Interviewer: The target is a four helix bundle protein from a Candidatus Woesearchaeota archaeon, possibly just one domain of it. Its sequence is MSRNYKNMEIFKLSYELSLEISRLLDRFPEKEKDNIISQMRRAATSIPLNIAEGSVKKSPREFLNFLSYAYGSAKEIDVLLSMSKDLNYITKGEYKLLFGKLDKLMAKLFGFMENIESRFEIKKKFFTKFRNEEK

The starting design, a 73-residue minibinder, is SSEEEFREAVREAQEAISDEDIEALRRVLKRAKEEYKELKRDGDDSGSVDAFKGLIRFVEAMLDDLLRRERRK

The two are predicted to dock like this:
Amino acid sequence: MSRNYKNMEIFKLSYELSLEISRLLDRFPEKEKDNIISQMRRAATSIPLNIAEGSVKKSPREFLNFLSYAYGSAKEIDVLLSMSKDLNYITKGEYKLLFGKLDKLMAKLFGFMENIESRFEIKKKFFTKFRNEEK
Amino acid sequence: SSEEEFREAVREAQEAISDEDIEALRRVLKRAKEEYKELKRDGDDSGSVDAFKGLIRFVEAMLDDLLRRERRK
Repeated sequence: MSRNYKNMEIFKLSYELSLEISRLLDRFPEKEKDNIISQMRRAATSIPLNIAEGSVKKSPREFLNFLSYAYGSAKEIDVLLSMSKDLNYITKGEYKLLFGKLDKLMAKLFGFMENIESRFEIKKKFFTKFRNEEK
Repeated sequence: SSEEEFREAVREAQEAISDEDIEALRRVLKRAKEEYKELKRDGDDSGSVDAFKGLIRFVEAMLDDLLRRERRK
């Protein structure tokens, strides 16, 4: 039974990042309401919510699926932050700060997924024998 | 089950945030708090207690943020 500590850390980092992004978006031009603003809010809030949903799954495969959704949302934010910088909606300094936090989150999330996948491969060695006989 | 309740609460929270629906967020928050109390009383050890606690804090923050944005209109 892996402890919830690393899961809680990733959730807290993503939760804090989501709030920072939401406040940043208050300064974006109204014309982006149904474009960059909408996309970034959805992607930012999806990270902590997918981590939370995955954390109650008993299947490592299901947990990994939700973590991969969270990782995909983080990659979407990466693109949107770059676009926001290029459009001058945020400063270069603001971009560097937020990207640093996003990059840290993505690294921890990826490492957590890799750890779960490694444990799954160990059990998969035994299950692969039975699964191959079924198929 | 607590897993199904959590999954539905997460889905509803995401929709409410996307729609900027304050009342929907209030409903999600109320339901999440009720489920959290119930799980604590039942001594649930599946991790659902921590998950609901985290969801509640997140929804509270999003609701506060949305209410602040409404006042800026």

How does it sit on the target?

Designer: It uses helices 1 and 3. On helix 1, E3 and F6 lie against target V56, V10 and Q14 against target L49, and I17 against target T45. On helix 3, F58 nestles among target Y15, T45, P48 and L49, while A61 and M62 cover target L19. Binder D65 hydrogen-bonds to target S22 and forms a salt bridge with target R41. All structures and outcomes here are computed, and none has been confirmed by experiment.

Interviewer: How does a variant with R7->K and V10->I stack up against the starting design on binding?

Designer: Behind it, by prediction. In the parent, binder R7 rests on target E53, near the like-charged K57, and binder V10 meets target L49. Lysine keeps the charge and isoleucine adds only a methylene, yet the variant has no reliable placement. Neither mutation can be singled out.

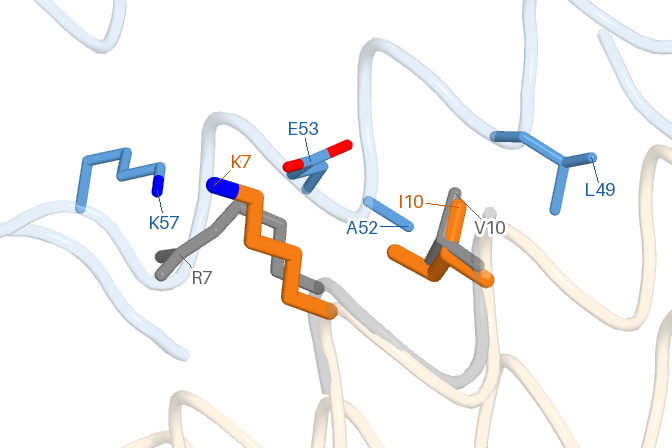
Binder V10->I and R7->K near target L49, A52, E53 and K57, with old side chains gray, new ones orange and target residues blue. In every panel, a dashed line is a polar contact in that particular model; the discussion ignores those that don't recur across predictions.

Interviewer: Does binding get worse or better with E3->R and R68->K together?

Designer: Worse, the prediction says. Binder E3 lies on target V56, and binder R68 is near target R23. An arginine at position 3 might be repelled by target K57 and K58, but the variant's position is too uncertain to confirm that, and R68->K could also contribute.

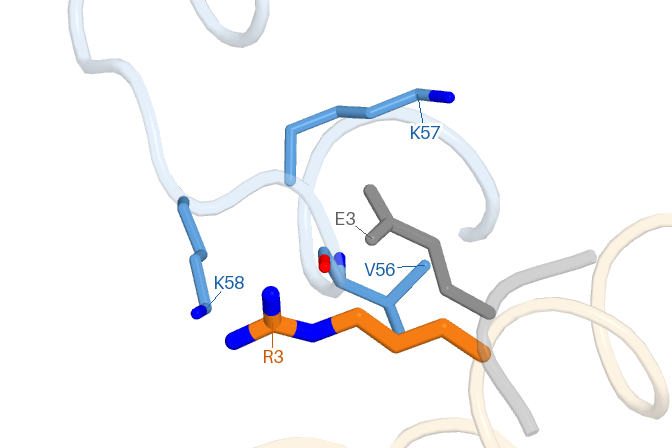
Binder E3->R with target V56, K57 and K58.

Interviewer: Which way does binding move with I17->M?

Designer: Downward, as modelled. Binder I17 sits against target T45, whereas the methionine variant finds no dependable pose. A compact, branched side chain may suit that spot better than a long, flexible one.

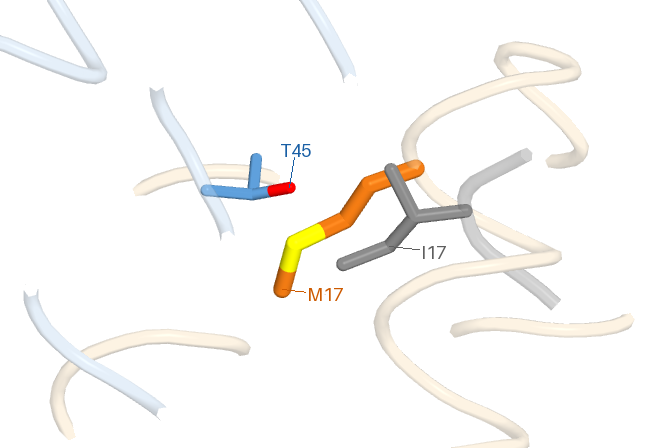
Binder I17->M beside target T45.

Interviewer: How does G47->N compare with the parent?

Designer: It is predicted to be far ahead, and becomes the new parent. Binder G47, in helix 3, has no lasting contact, and the asparagine only grazes target M1 and N4. That hardly explains so large a gain. Replacing a flexible glycine may steady the helix.

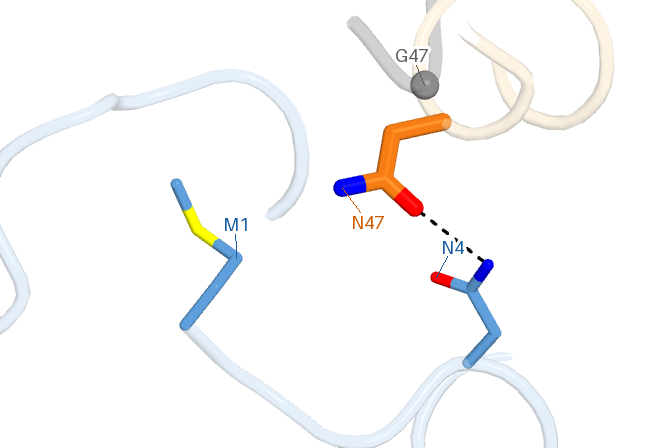
Binder G47->N near target M1 and N4.

Interviewer: Is binding worse or better with R69->Q?

Designer: Much worse, most likely, and the model can no longer place the binder with confidence. Binder R69 lies against target R41 despite their shared charge. Arginines can stack their flat guanidinium groups, so the shorter glutamine may give up useful contact.

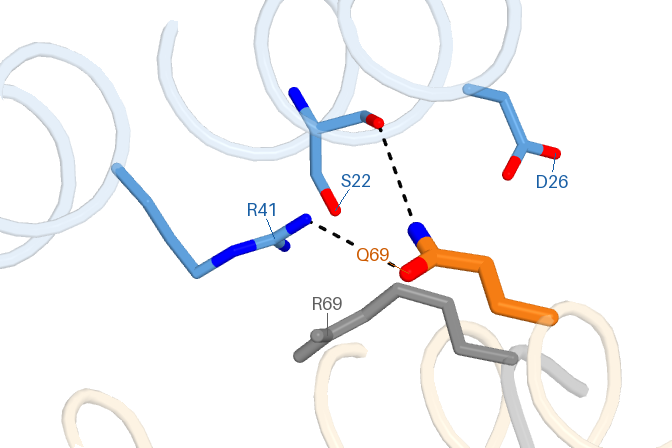
Binder R69->Q with target S22, D26 and R41.

Interviewer: In which direction does V10->F take binding?

Designer: Steeply down, in the prediction. Binder V10 fits against target L49, but with phenylalanine no trustworthy pose emerges. The ring is probably too bulky for the space between the helices.

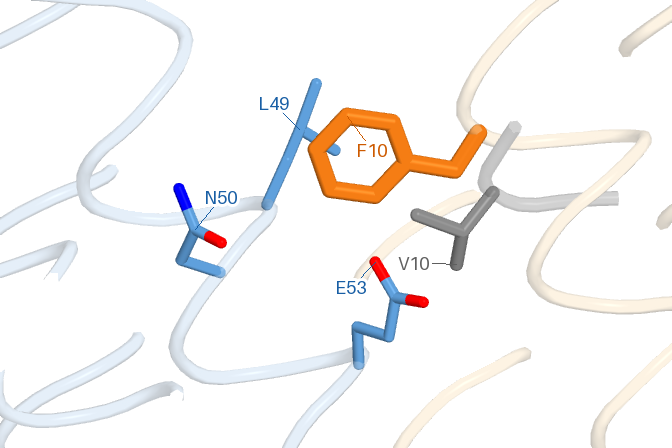
Binder V10->F with target L49, N50 and E53.

Interviewer: Where does R57->M stand against the parent?

Designer: Behind it on computed binding. Binder R57 only brushes target Y15, and methionine makes fuller contact with that ring. However, binder R69 loses its contact with target R41, which may outweigh the local gain.

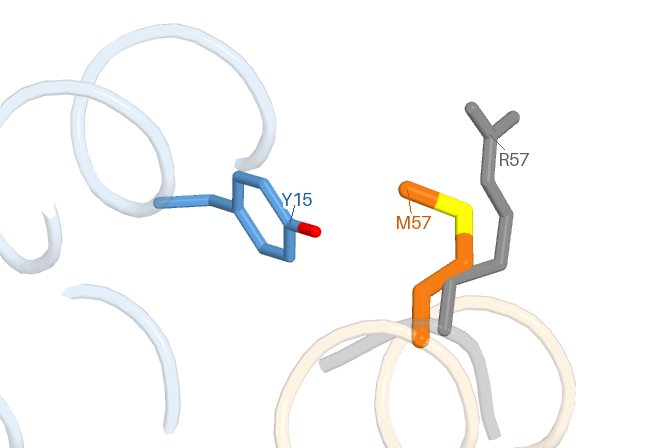
Binder R57->M beside target Y15.

Interviewer: Can you tell me whether binding gets worse or better with the V10->Y variant?

Designer: Far worse, according to the model. The valine's contact with target L49 gives way to an unresolved pose. Tyrosine's hydroxyl offers no rescue compared with phenylalanine, which points to ring size as the shared problem.

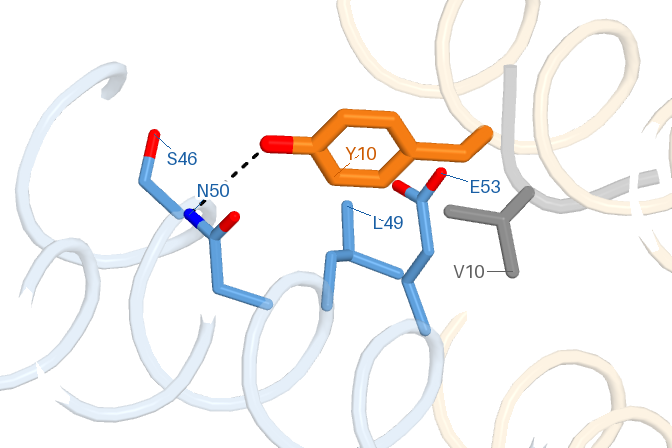
Binder V10->Y with target S46, L49, N50 and E53.

Interviewer: What is the direction of change when I17->M and R69->Q are combined?

Designer: Sharply downward for predicted binding, with no credible pose. In this parent, binder I17 lightly touches target T45 and L49, and binder R69 rests on target R41. Each mutation is unfavorable separately, and R69->Q alone could account for a drop this large.

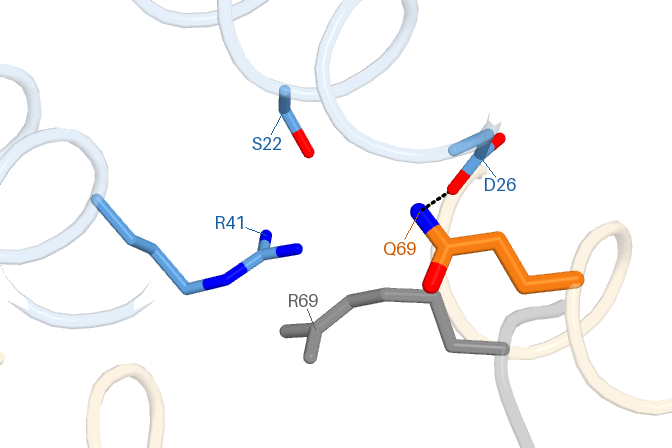
Binder R69->Q with target S22, D26 and R41.

Interviewer: How does R68->N measure up to the parent?

Designer: Far behind, as computed. Binder R68 forms a salt bridge with target D26 in this parent, while the short, neutral asparagine holds no steady contact. Binder R72 takes over the bridge, but binder M62 loses target L19 and binder R69 loses target R41. R68 seems to keep this end of helix 3 seated.

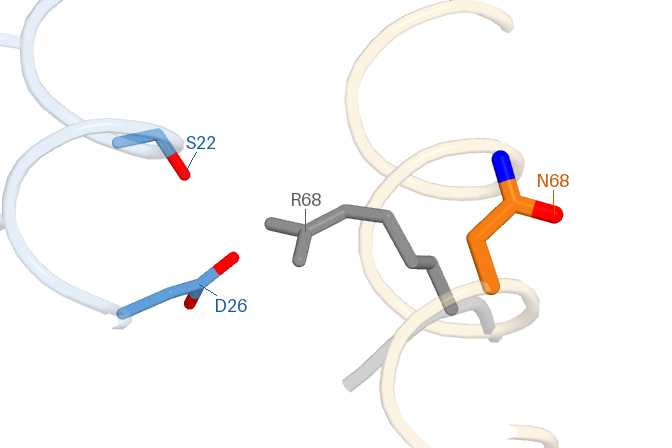
Binder R68->N with target S22 and D26.

Interviewer: Is binding better or worse with E60->R?

Designer: Better, most likely, so this variant becomes the parent. Neither side chain at binder position 60 makes a persistent contact with the target. A salt bridge appears elsewhere, between binder D45 and target K58, so the charge reversal may act indirectly. The contacts don't show how.

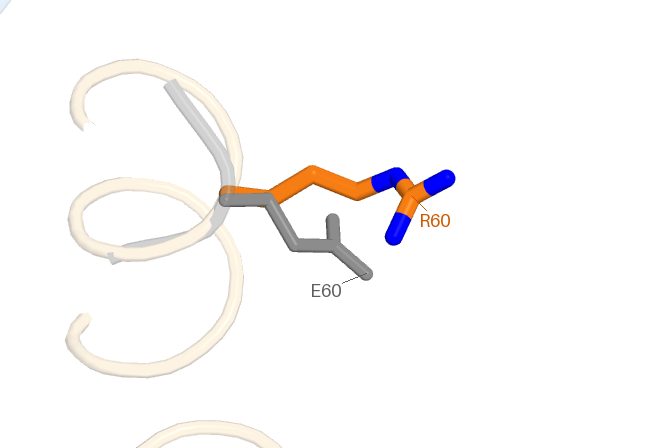
Binder E60->R, with no target residue close enough to be drawn.

Interviewer: Which way does A61->G shift binding?

Designer: Downward, by prediction. The methyl group of binder A61 tucks against target Y15 and L19, which glycine scarcely reaches. Binder N47 gains a hydrogen bond to target N4, but that apparently cannot offset the thinner hydrophobic contact and a possibly looser helix.

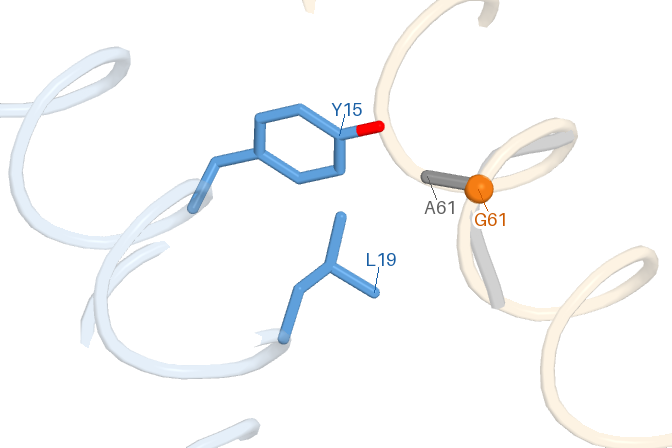
Binder A61->G with target Y15 and L19.

Interviewer: How does Q14->H fare against the parent?

Designer: It is modelled as far behind. Like binder Q14, the histidine lies on target L49, and it adds a hydrogen bond to target S46. Elsewhere, binder F6 trades target E53 for Y5, and the bridge from binder D45 to target K58 disappears. The rigid ring may nudge the binder into a poorer fit, despite some new contacts.

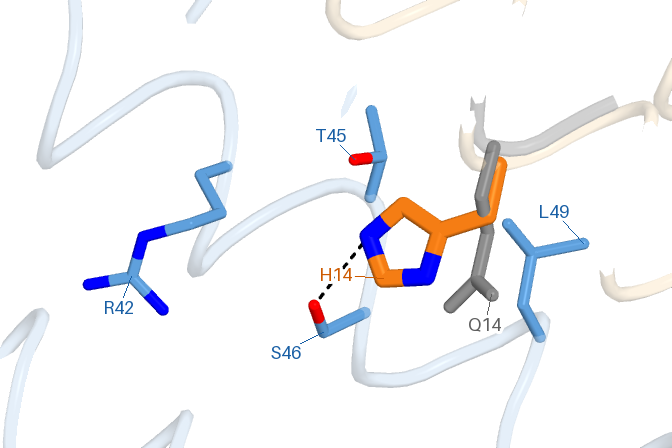
Binder Q14->H with target R42, T45, S46 and L49.

Interviewer: And with Q14->R, does binding get worse or better?

Designer: Better, the model expects, and the mutation is kept. Arginine retains the contact with target L49 and adds a salt bridge to target E53, while binder I17 settles on target T45. Binder R7 loses target E53, and binder D45 loses target K58. A flexible chain can plausibly lie across the leucine and still reach a polar partner.

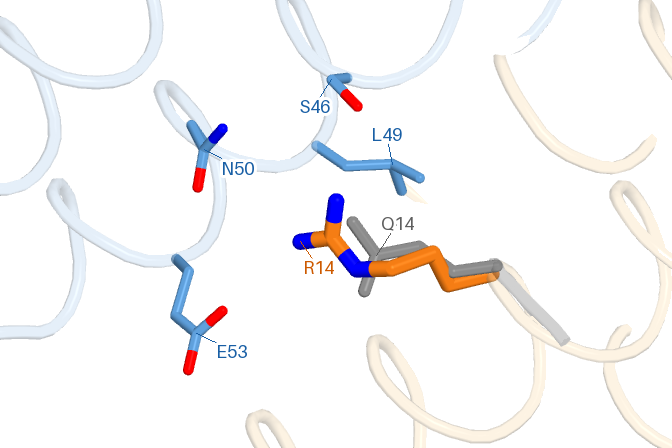
Binder Q14->R with target S46, L49, N50 and E53.

Interviewer: Where does R14->Y send binding?

Designer: Well down, in the prediction. Tyrosine spreads over target R42, T45, S46 and L49, but gives up the arginine's bridge to target E53. Binder R72 also loses its bridge to target D26. Taken with histidine, this suggests that rings suit position 14 poorly, however much surface they touch.

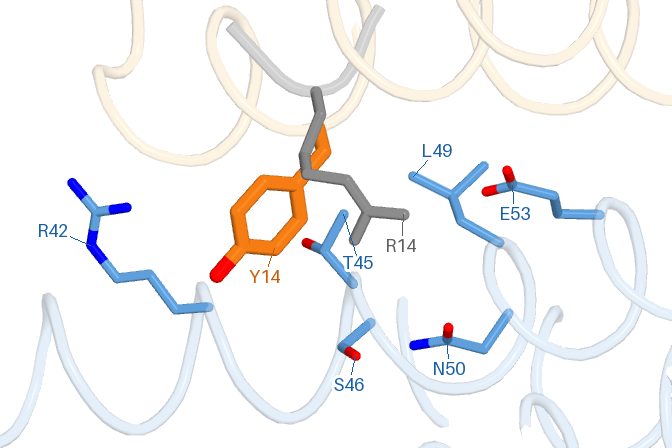
Binder R14->Y with target R42, T45, S46, L49, N50 and E53.

Interviewer: How does a variant with S18->L and S48->I stack up against the parent?

Designer: Ahead on predicted binding, and both mutations are carried forward. Neither binder serine has a stable contact, whereas L18 lies against target R42 and I48 against target V56. This probably extends the nonpolar contact at both ends of the interface, though the credit can't be divided. Binder R14 swaps its bridge to target E53 for a hydrogen bond to target S46, and binder F58 loses target T45.

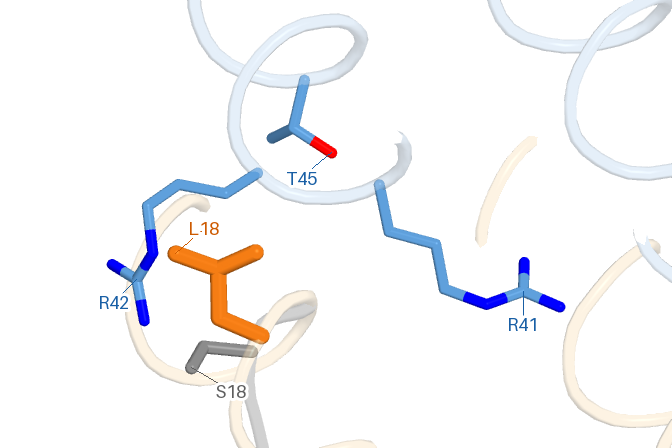
Binder S18->L with target R41, R42 and T45.

Interviewer: Does binding get worse or better with M62->E?

Designer: Worse, most likely. Binder M62 covers target L19. Glutamate hydrogen-bonds to target S18 instead, and binder A61 loses its contact with target Y15. A charged group seems a poor substitute for methionine on this hydrophobic patch.

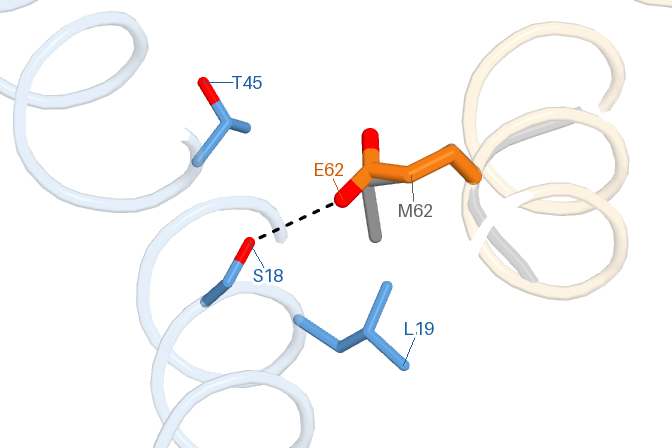
Binder M62->E with target S18, L19 and T45.

Interviewer: Which design is best overall?

Designer: The one carrying G47->N, E60->R, Q14->R, S18->L and S48->I. It is predicted to bind far better than the start, with a confidently modelled interface. Its sequence is SSEEEFREAVREAREAILDEDIEALRRVLKRAKEEYKELKRDGDDSNIVDAFKGLIRFVRAMLDDLLRRERRK

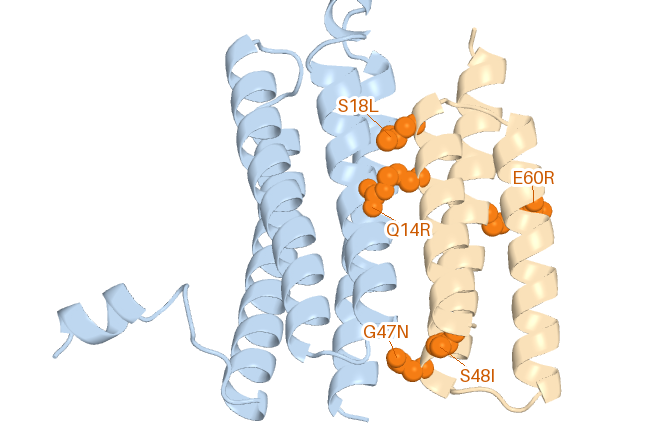
The whole final complex, with the target pale blue, the binder pale orange and the side chains that differ from the start as orange spheres.

Interviewer: What does this target want from a binder?

Designer: The predictions favor a closely fitted nonpolar center. On helix 1, that means a small V10 against target L49 and a branched I17 against target T45. On helix 3, it means A61 and M62 over target L19, with A61 also meeting target Y15. Binder F6, on target A52 and V56, and binder F58, among target Y15, P48 and L49, belong to that center too, though no variant tests them. Binder L18 and I48, favored as a pair, extend it to target R42 and V56.

Around the center, the predictions prefer arginine at binder position 14, across target L49, at 68, paired with target D26, and at 69, against target R41. They also favor asparagine over glycine at 47 and arginine over glutamate at 60, for reasons the contacts leave unclear.

They argue against rings at binder positions 10 and 14, methionine at 17 or 57, glycine at 61, glutamate at 62, and shorter, neutral replacements for the arginines at 68 and 69.